Engineer: What surface does this nanobody cover?

Analyst: A mostly helical patch, mixing charged and hydrophobic side chains, on NADH-quinone oxidoreductase subunit C from a Candidatus Bathyarchaeota archaeon. All structures and binding effects here are computed and await experimental confirmation.

Engineer: The target is: MIEVLNSLRDLLGSDLFDFYRDRYGRYYLLTKAERILDVVGLIVKFDGRFIALSANDLGSLGFELIYHFDFSGFGEPHVVSIKVRVSRENPVIKSIVNIVEAANWAEREIMELMGVKFEGHPDPRRLFLPYAWPKEEVA

The starting nanobody is: EVQLQASGGGLVQAGGSLRLSCAASRSISNIIIQGWYRQAPGKQRELVASITMAGSTLYPDSVKGRFAISRDNAENTVYLQMNSLKPEDTAVYYCNTFAARRRDFWGQGTQVTVSS

The predicted pose of the binder on its target:
């Protein structure tokens, strides 16, 4: 656990804007949206398991995405949450689904409800489509 | 099918240098992170260096400043430059490529022996 936290700190360097622990012992870090694939890749390499992706509307400050991971191997829960922010004017971030398939539905939900776009998402279709199958464009 | 071939190990005097190479038999799609690990007799395998697709590197304190990982995508090869070698660096060194959908490729290892 300490090894993964130190590795994240060393990986991010000056791009680590905040790092704290809440009253329940859960760890949070804030970094650039552009670093999300590096961070998630390292977490999964250390056997971190995706719990959830949440999003907050920060008004004029944009949107804050929070990626929650669990490292509980043998009895103690160890939650690490990665916070990134995207602007309202260009609310775009790379999809993590190629690394973590379990994030698929969470990314689609956030895209539909808040308008955040996930670049490279394998299935960007809306969750609440009225048709059974969308028609493909023909070239 | 994809095979990682590690090479460049050998016997070297303390203070010397070695360069390890890890060549993939063909390109690997959607690489997430690549690295070098080592295992000394009776010890667990440990990370020595890693590099992300964006080029961010990570080293444990035991080798920081002495070892450097690099990648040549055109040659499908990852390198480990090892400088200021110490007897405690003696181990079998393994290269690793971790790719999307939990594809995990390991090389066979190359022996590095550092004499005092």

Numbering is sequential along each chain, with no antibody scheme. Each variant builds on the template, the best design so far. What does Ser56→Asp + Leu58→Asn do?

Analyst: In CDR2, Ser56 hydrogen-bonds to target Arg35 and Asp38, and Leu58 rests against target Asp10. The variant is predicted to bind far worse, with no reliable pose. Asp56 may repel target Asp38, and Asn58 gives up hydrophobic surface.

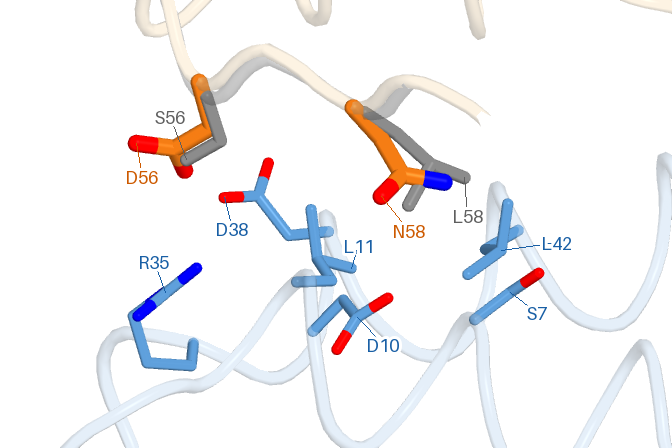
Ser56→Asp + Leu58→Asn overlaid on the template pose near target Asp10, Arg35 and Asp38, with old side chains gray, new ones orange and target residues blue. Throughout, dashed lines are the polar contacts of just the one model drawn; the description keeps to bonds found in a majority of the models.

Engineer: And Ile32→Val + Ile33→Asn + Ser56→Trp + Leu58→Phe?

Analyst: This also alters CDR1, where Ile32 touches target Gly41 and Ile99, and Ile33 meets target Lys45. Predicted binding is far worse, and placement is uncertain. Lost CDR1 packing or aromatic crowding in CDR2 could be responsible.

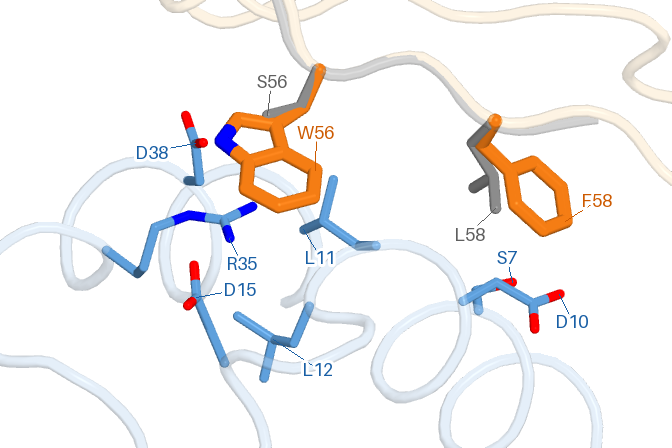
Ser56→Trp + Leu58→Phe overlaid on the template pose near target Asp10, Leu11 and Asp38.

Engineer: What about Leu58→Lys + Ala100→Leu?

Analyst: Leu58 lies against target Asp10, while Ala100 in CDR3 grazes target Asn98. The pair is predicted to bind far worse. No dependable pose emerges, but lysine may suit the nearby target leucines poorly.

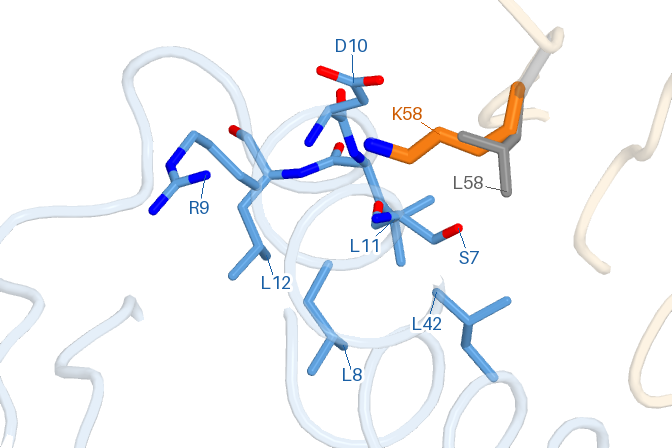
Leu58→Lys overlaid on the template pose near target Asp10, Leu11 and Leu42.

Engineer: Ala54→Thr alone?

Analyst: Ala54 in CDR2 only brushes target Asp38. This variant is predicted to bind far better and becomes the template. Thr54 hydrogen-bonds to that aspartate and packs against it, while binder Met53 gains contact with target Leu37. Threonine probably fits because it offers both a hydroxyl and a little bulk.

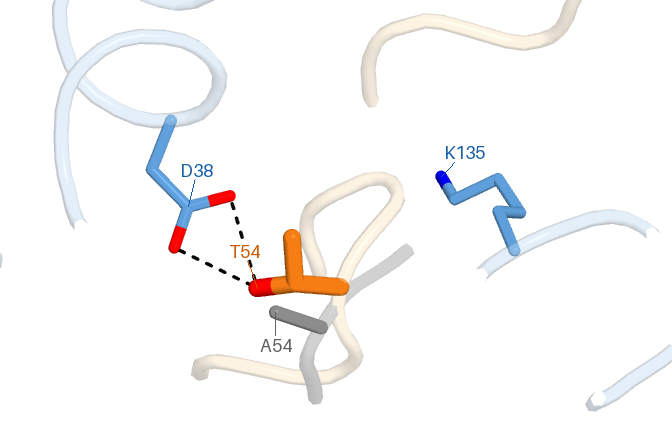
Ala54→Thr with target Asp38 and Lys135.

Engineer: How about Thr57→Tyr + Ala100→Phe?

Analyst: Thr57 has no steady partner, and Ala100 hardly reaches target Asn98. Predicted binding is better, so both changes carry forward. Phe100 lies against that asparagine, Tyr57 skims target Leu11, and binder Leu58 gains target Leu42. Added packing likely helps, though neither change is isolated.

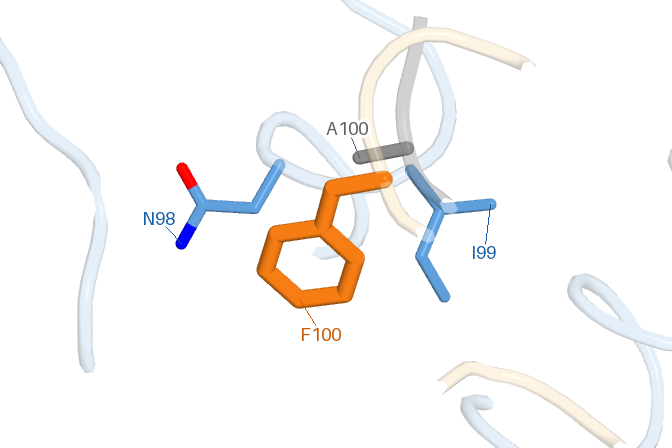
Ala100→Phe with target Asn98 and Ile99.

Engineer: Leu58→Ile?

Analyst: Leu58 now contacts target Ser7, Asp10, Leu11 and Leu42. The variant is predicted to bind about as well, so the template stays. Ile58 loses target Asp10, which instead bonds with binder Lys64 and the Tyr59 backbone and escapes the like charge of binder Asp61. These shifts may cancel out.

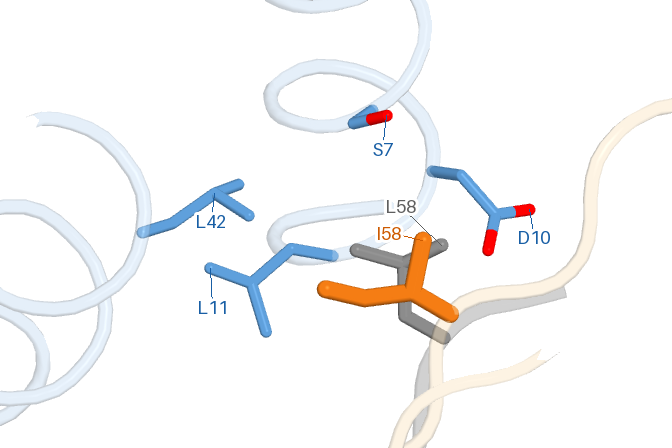
Leu58→Ile with target Ser7, Asp10, Leu11 and Leu42.

Engineer: Tyr59→Phe + Asn96→Ser + Phe100→Glu + Arg102→Phe?

Analyst: Tyr59 grazes target Asp10, Asn96 hydrogen-bonds to target Lys45, Phe100 covers target Asn98, and Arg102 forms a salt bridge with target Asp47. This set is predicted to bind far worse and has no trustworthy pose. Removing a positive charge and adding a negative one near that aspartate may hurt.

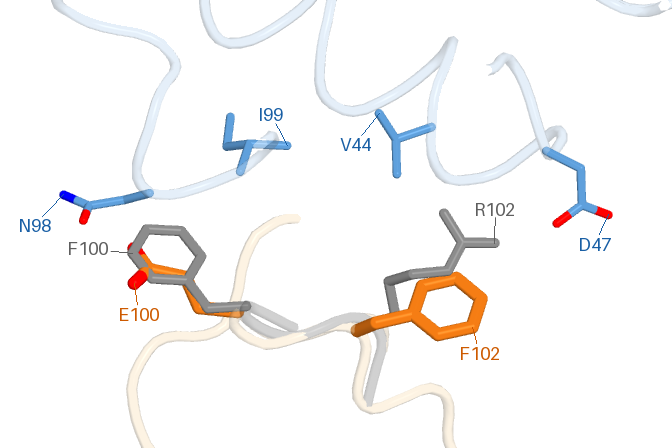
Phe100→Glu + Arg102→Phe overlaid on the template pose near target Asp47 and Asn98.

Engineer: What happens with Ile33→Leu + Met53→Leu?

Analyst: Ile33 leans on target Lys45, and Met53 on target Leu37. Predicted binding is essentially unchanged, and neither change is kept. Both contacts persist, and Leu33 also reaches target Leu42. Target Asp38 gains backbone hydrogen bonds from binder Leu53 and Thr54 but loses its bond to Ser56, plausibly an even trade.

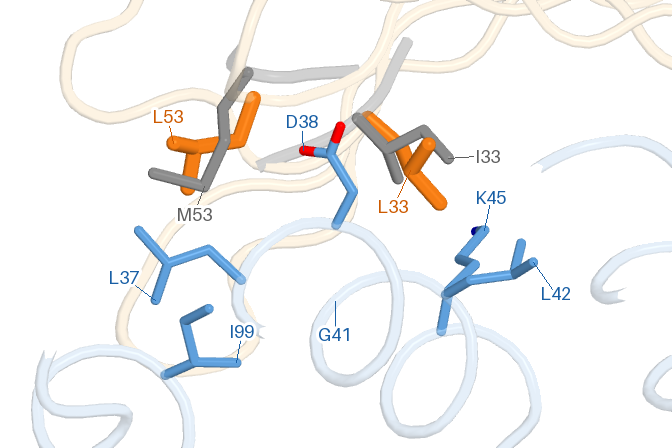
Ile33→Leu + Met53→Leu with target Leu37, Asp38, Leu42 and Lys45.

Engineer: And Met53→Leu + Leu58→Ile?

Analyst: Met53 touches target Leu37, and Leu58 the patch around target Leu11. This pairing is predicted to bind worse. Ile58 loses target Asp10, and binder Ser56 switches from target Asp38 to Arg35, while new backbone hydrogen bonds form. Similar shifts appear in the neutral variants, so the contacts don't explain the decline.

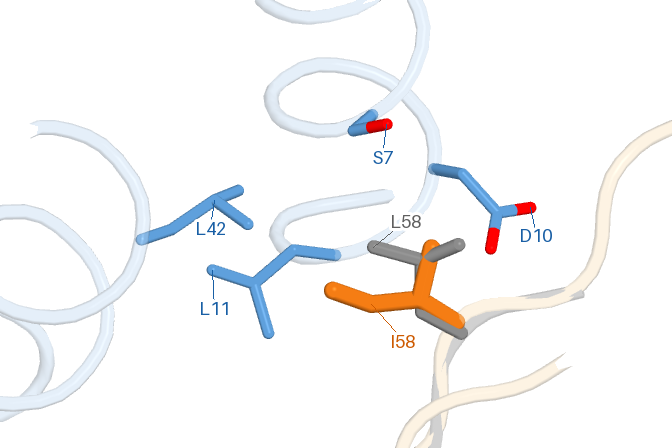
Leu58→Ile near target Asp10, Leu11 and Leu42, with the template overlaid on the new pose.

Engineer: Ile31→Val + Ile33→Leu + Leu58→Ile + Arg101→Gly?

Analyst: Ile31 and Arg101 lack steady contacts, Ile33 meets target Lys45, and Leu58 covers that same patch. The variant is predicted to bind better and becomes the template. Leu33 adds target Leu42, Ile58 holds target Leu11 and Leu42, and the binder's Thr54 backbone bonds to target Asp38. Val31 and Gly101 have no lasting partners. Shared packing around target Leu42 may help, but no single change can take the credit.

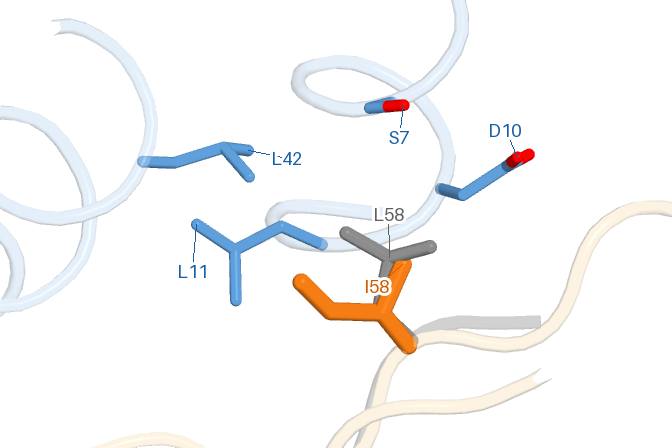
Leu58→Ile with target Ser7, Asp10, Leu11 and Leu42.

Engineer: What about Ser56→Gly + Arg102→Leu?

Analyst: Ser56 bonds to target Asp38, and Arg102 pairs with target Asp47. Predicted binding is far worse, with no settled pose. Neither new residue can supply those side-chain interactions, which probably matters.

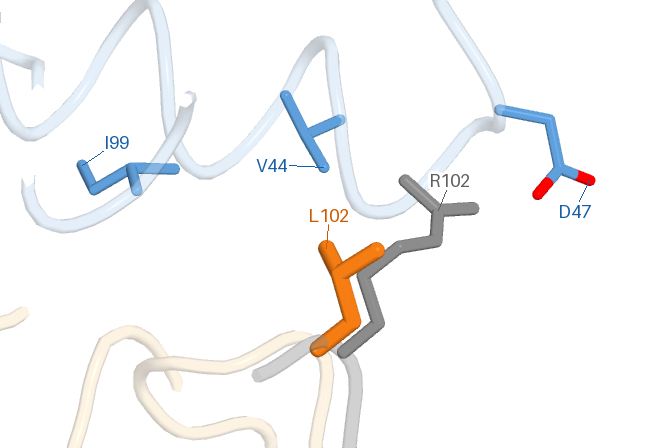
Arg102→Leu with target Val44, Asp47 and Ile99.

Engineer: Met53→Ile + Ile58→Val + Tyr59→Ile + Arg102→Gln?

Analyst: Met53 and Ile58 cover target leucines, Tyr59 brushes target Asp10, and Arg102 bridges to target Asp47. The combination is predicted to bind far worse, and its placement is unclear. Glutamine's missing charge or valine's shorter reach could contribute.

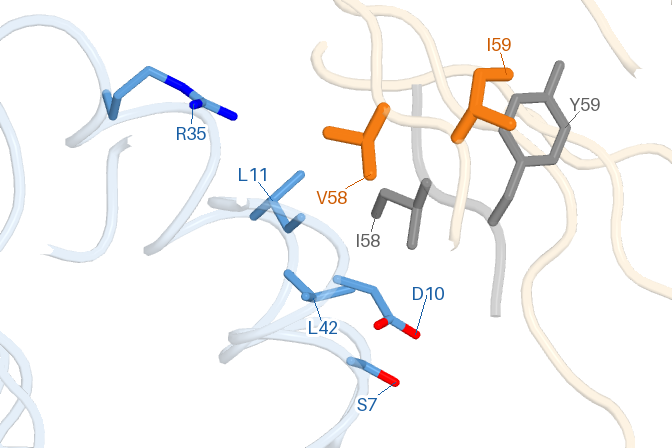
Ile58→Val + Tyr59→Ile with target Asp10, Leu11 and Leu42.

Engineer: How does Asn96→Tyr + Asp104→Glu fare?

Analyst: Both original residues hold target Lys45, Asn96 by a hydrogen bond and Asp104 by a salt bridge. The variant is predicted to bind worse. Glu104 keeps the bridge, but Tyr96 only packs against the lysine. The lost hydrogen bond may outweigh a new one from binder Arg102 to the backbone of target Val44.

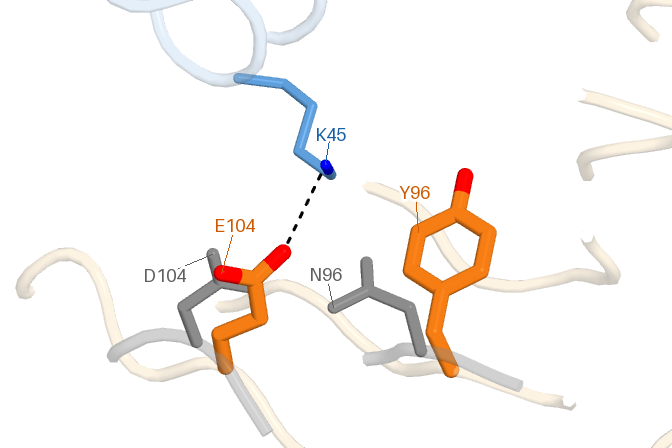
Asn96→Tyr + Asp104→Glu with target Lys45.

Engineer: Phe98→Ser?

Analyst: Phe98 in CDR3 lies across target Val44 and Lys45. With serine, the nanobody is predicted to bind far worse and finds no convincing pose. A small polar side chain presumably cannot replace the ring against the valine and the lysine's hydrocarbon stem.

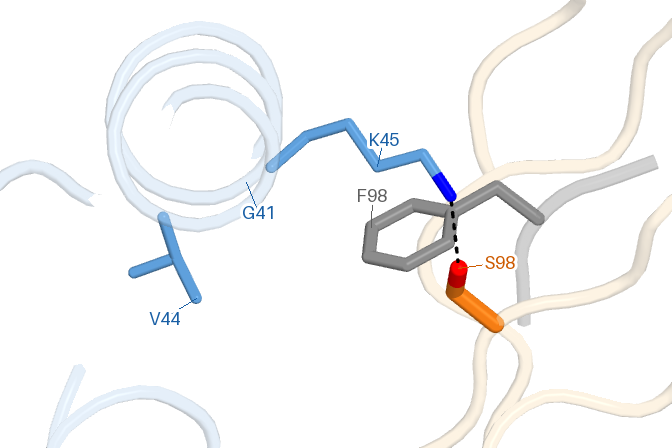
Phe98→Ser with target Gly41, Val44 and Lys45.

Engineer: Met53→His + Phe100→Gln + Arg102→Pro + Asp104→Glu?

Analyst: Met53 contacts target Leu37, Phe100 covers target Asn98 and Ile99, and Arg102 and Asp104 make the salt bridges. Predicted binding is far worse. Without a reliable pose the cause is uncertain, but hydrophobic surface and a charge are lost, and proline may distort CDR3.

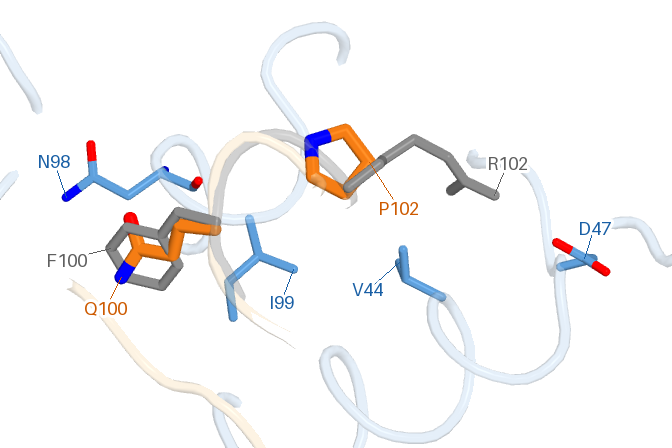
Phe100→Gln + Arg102→Pro overlaid on the template pose near target Asp47, Asn98 and Ile99.

Engineer: Ser56→Thr + Arg102→Val?

Analyst: The old side chains engage target Asp38 and Asp47, respectively. This variant is predicted to bind far worse, with no clear placement. Threonine retains a hydroxyl, so the lost arginine is the likelier cause, although threonine's branching could also interfere.

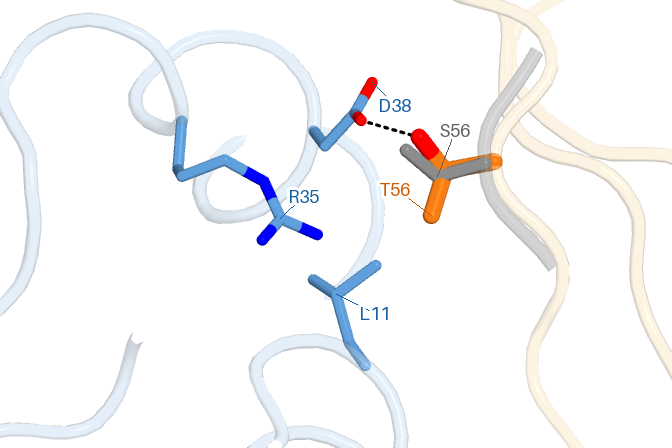
Ser56→Thr with target Leu11, Arg35 and Asp38.

Engineer: Asp104→Leu?

Analyst: Asp104 pairs with target Lys45. The leucine variant is predicted to bind far worse. Leu104 makes no steady contact, and the binder also loses the Asn96 and Thr54 backbone hydrogen bonds. Binder Tyr37 bonds to the lysine instead, but apparently cannot replace a negative charge.

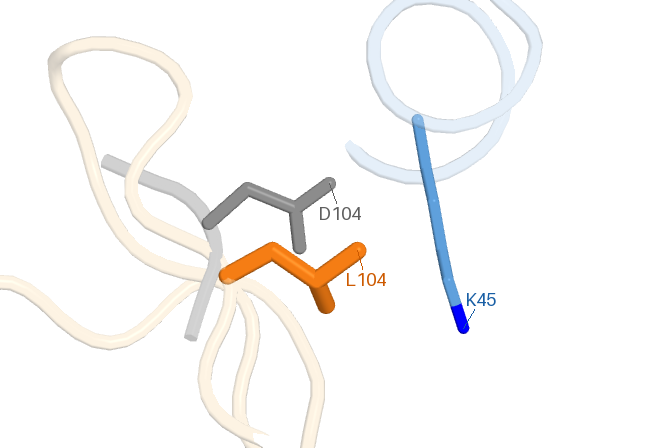
Asp104→Leu with target Lys45.

Engineer: Which design comes out best overall?

Analyst: The template carrying Ile31→Val + Ile33→Leu + Ala54→Thr + Thr57→Tyr + Leu58→Ile + Ala100→Phe + Arg101→Gly. It is predicted to bind far better than the start, with a confidently modelled interface.

Its sequence is: EVQLQASGGGLVQAGGSLRLSCAASRSISNVILQGWYRQAPGKQRELVASITMTGSYIYPDSVKGRFAISRDNAENTVYLQMNSLKPEDTAVYYCNTFAFGRRDFWGQGTQVTVSS

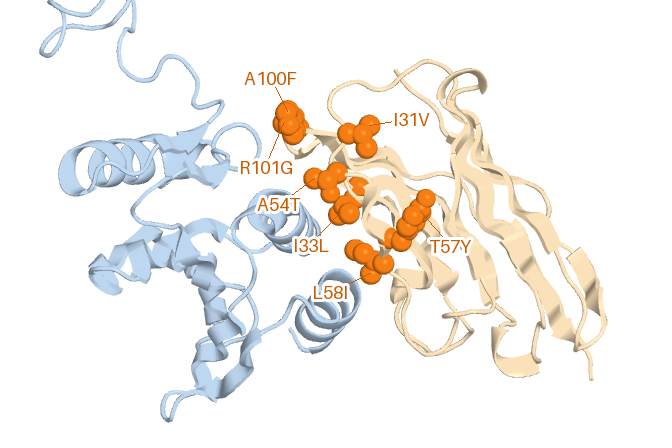
The whole final complex, with the target pale blue, the binder pale orange and side chains that differ from the start as orange spheres.

Engineer: So what does this target want from a binder?

Analyst: The predictions favor small hydroxyl side chains around target Asp38: binder Thr52, Ser56 and especially Thr54, the clearest single gain. At target Lys45 they favor an acid at binder position 104, a hydrogen-bond partner at 96 and the ring of Phe98. Hydrophobic binder residues at 32, 33, 53, 58 and 100 cover target Leu11, Leu37, Leu42 and Ile99, while binder Arg102 matches target Asp47.

They disfavor serine at binder position 98 and leucine at 104. Every variant that replaces Ser56 or Arg102, or makes position 58 polar, is also predicted to bind far worse, though those changes always come with others.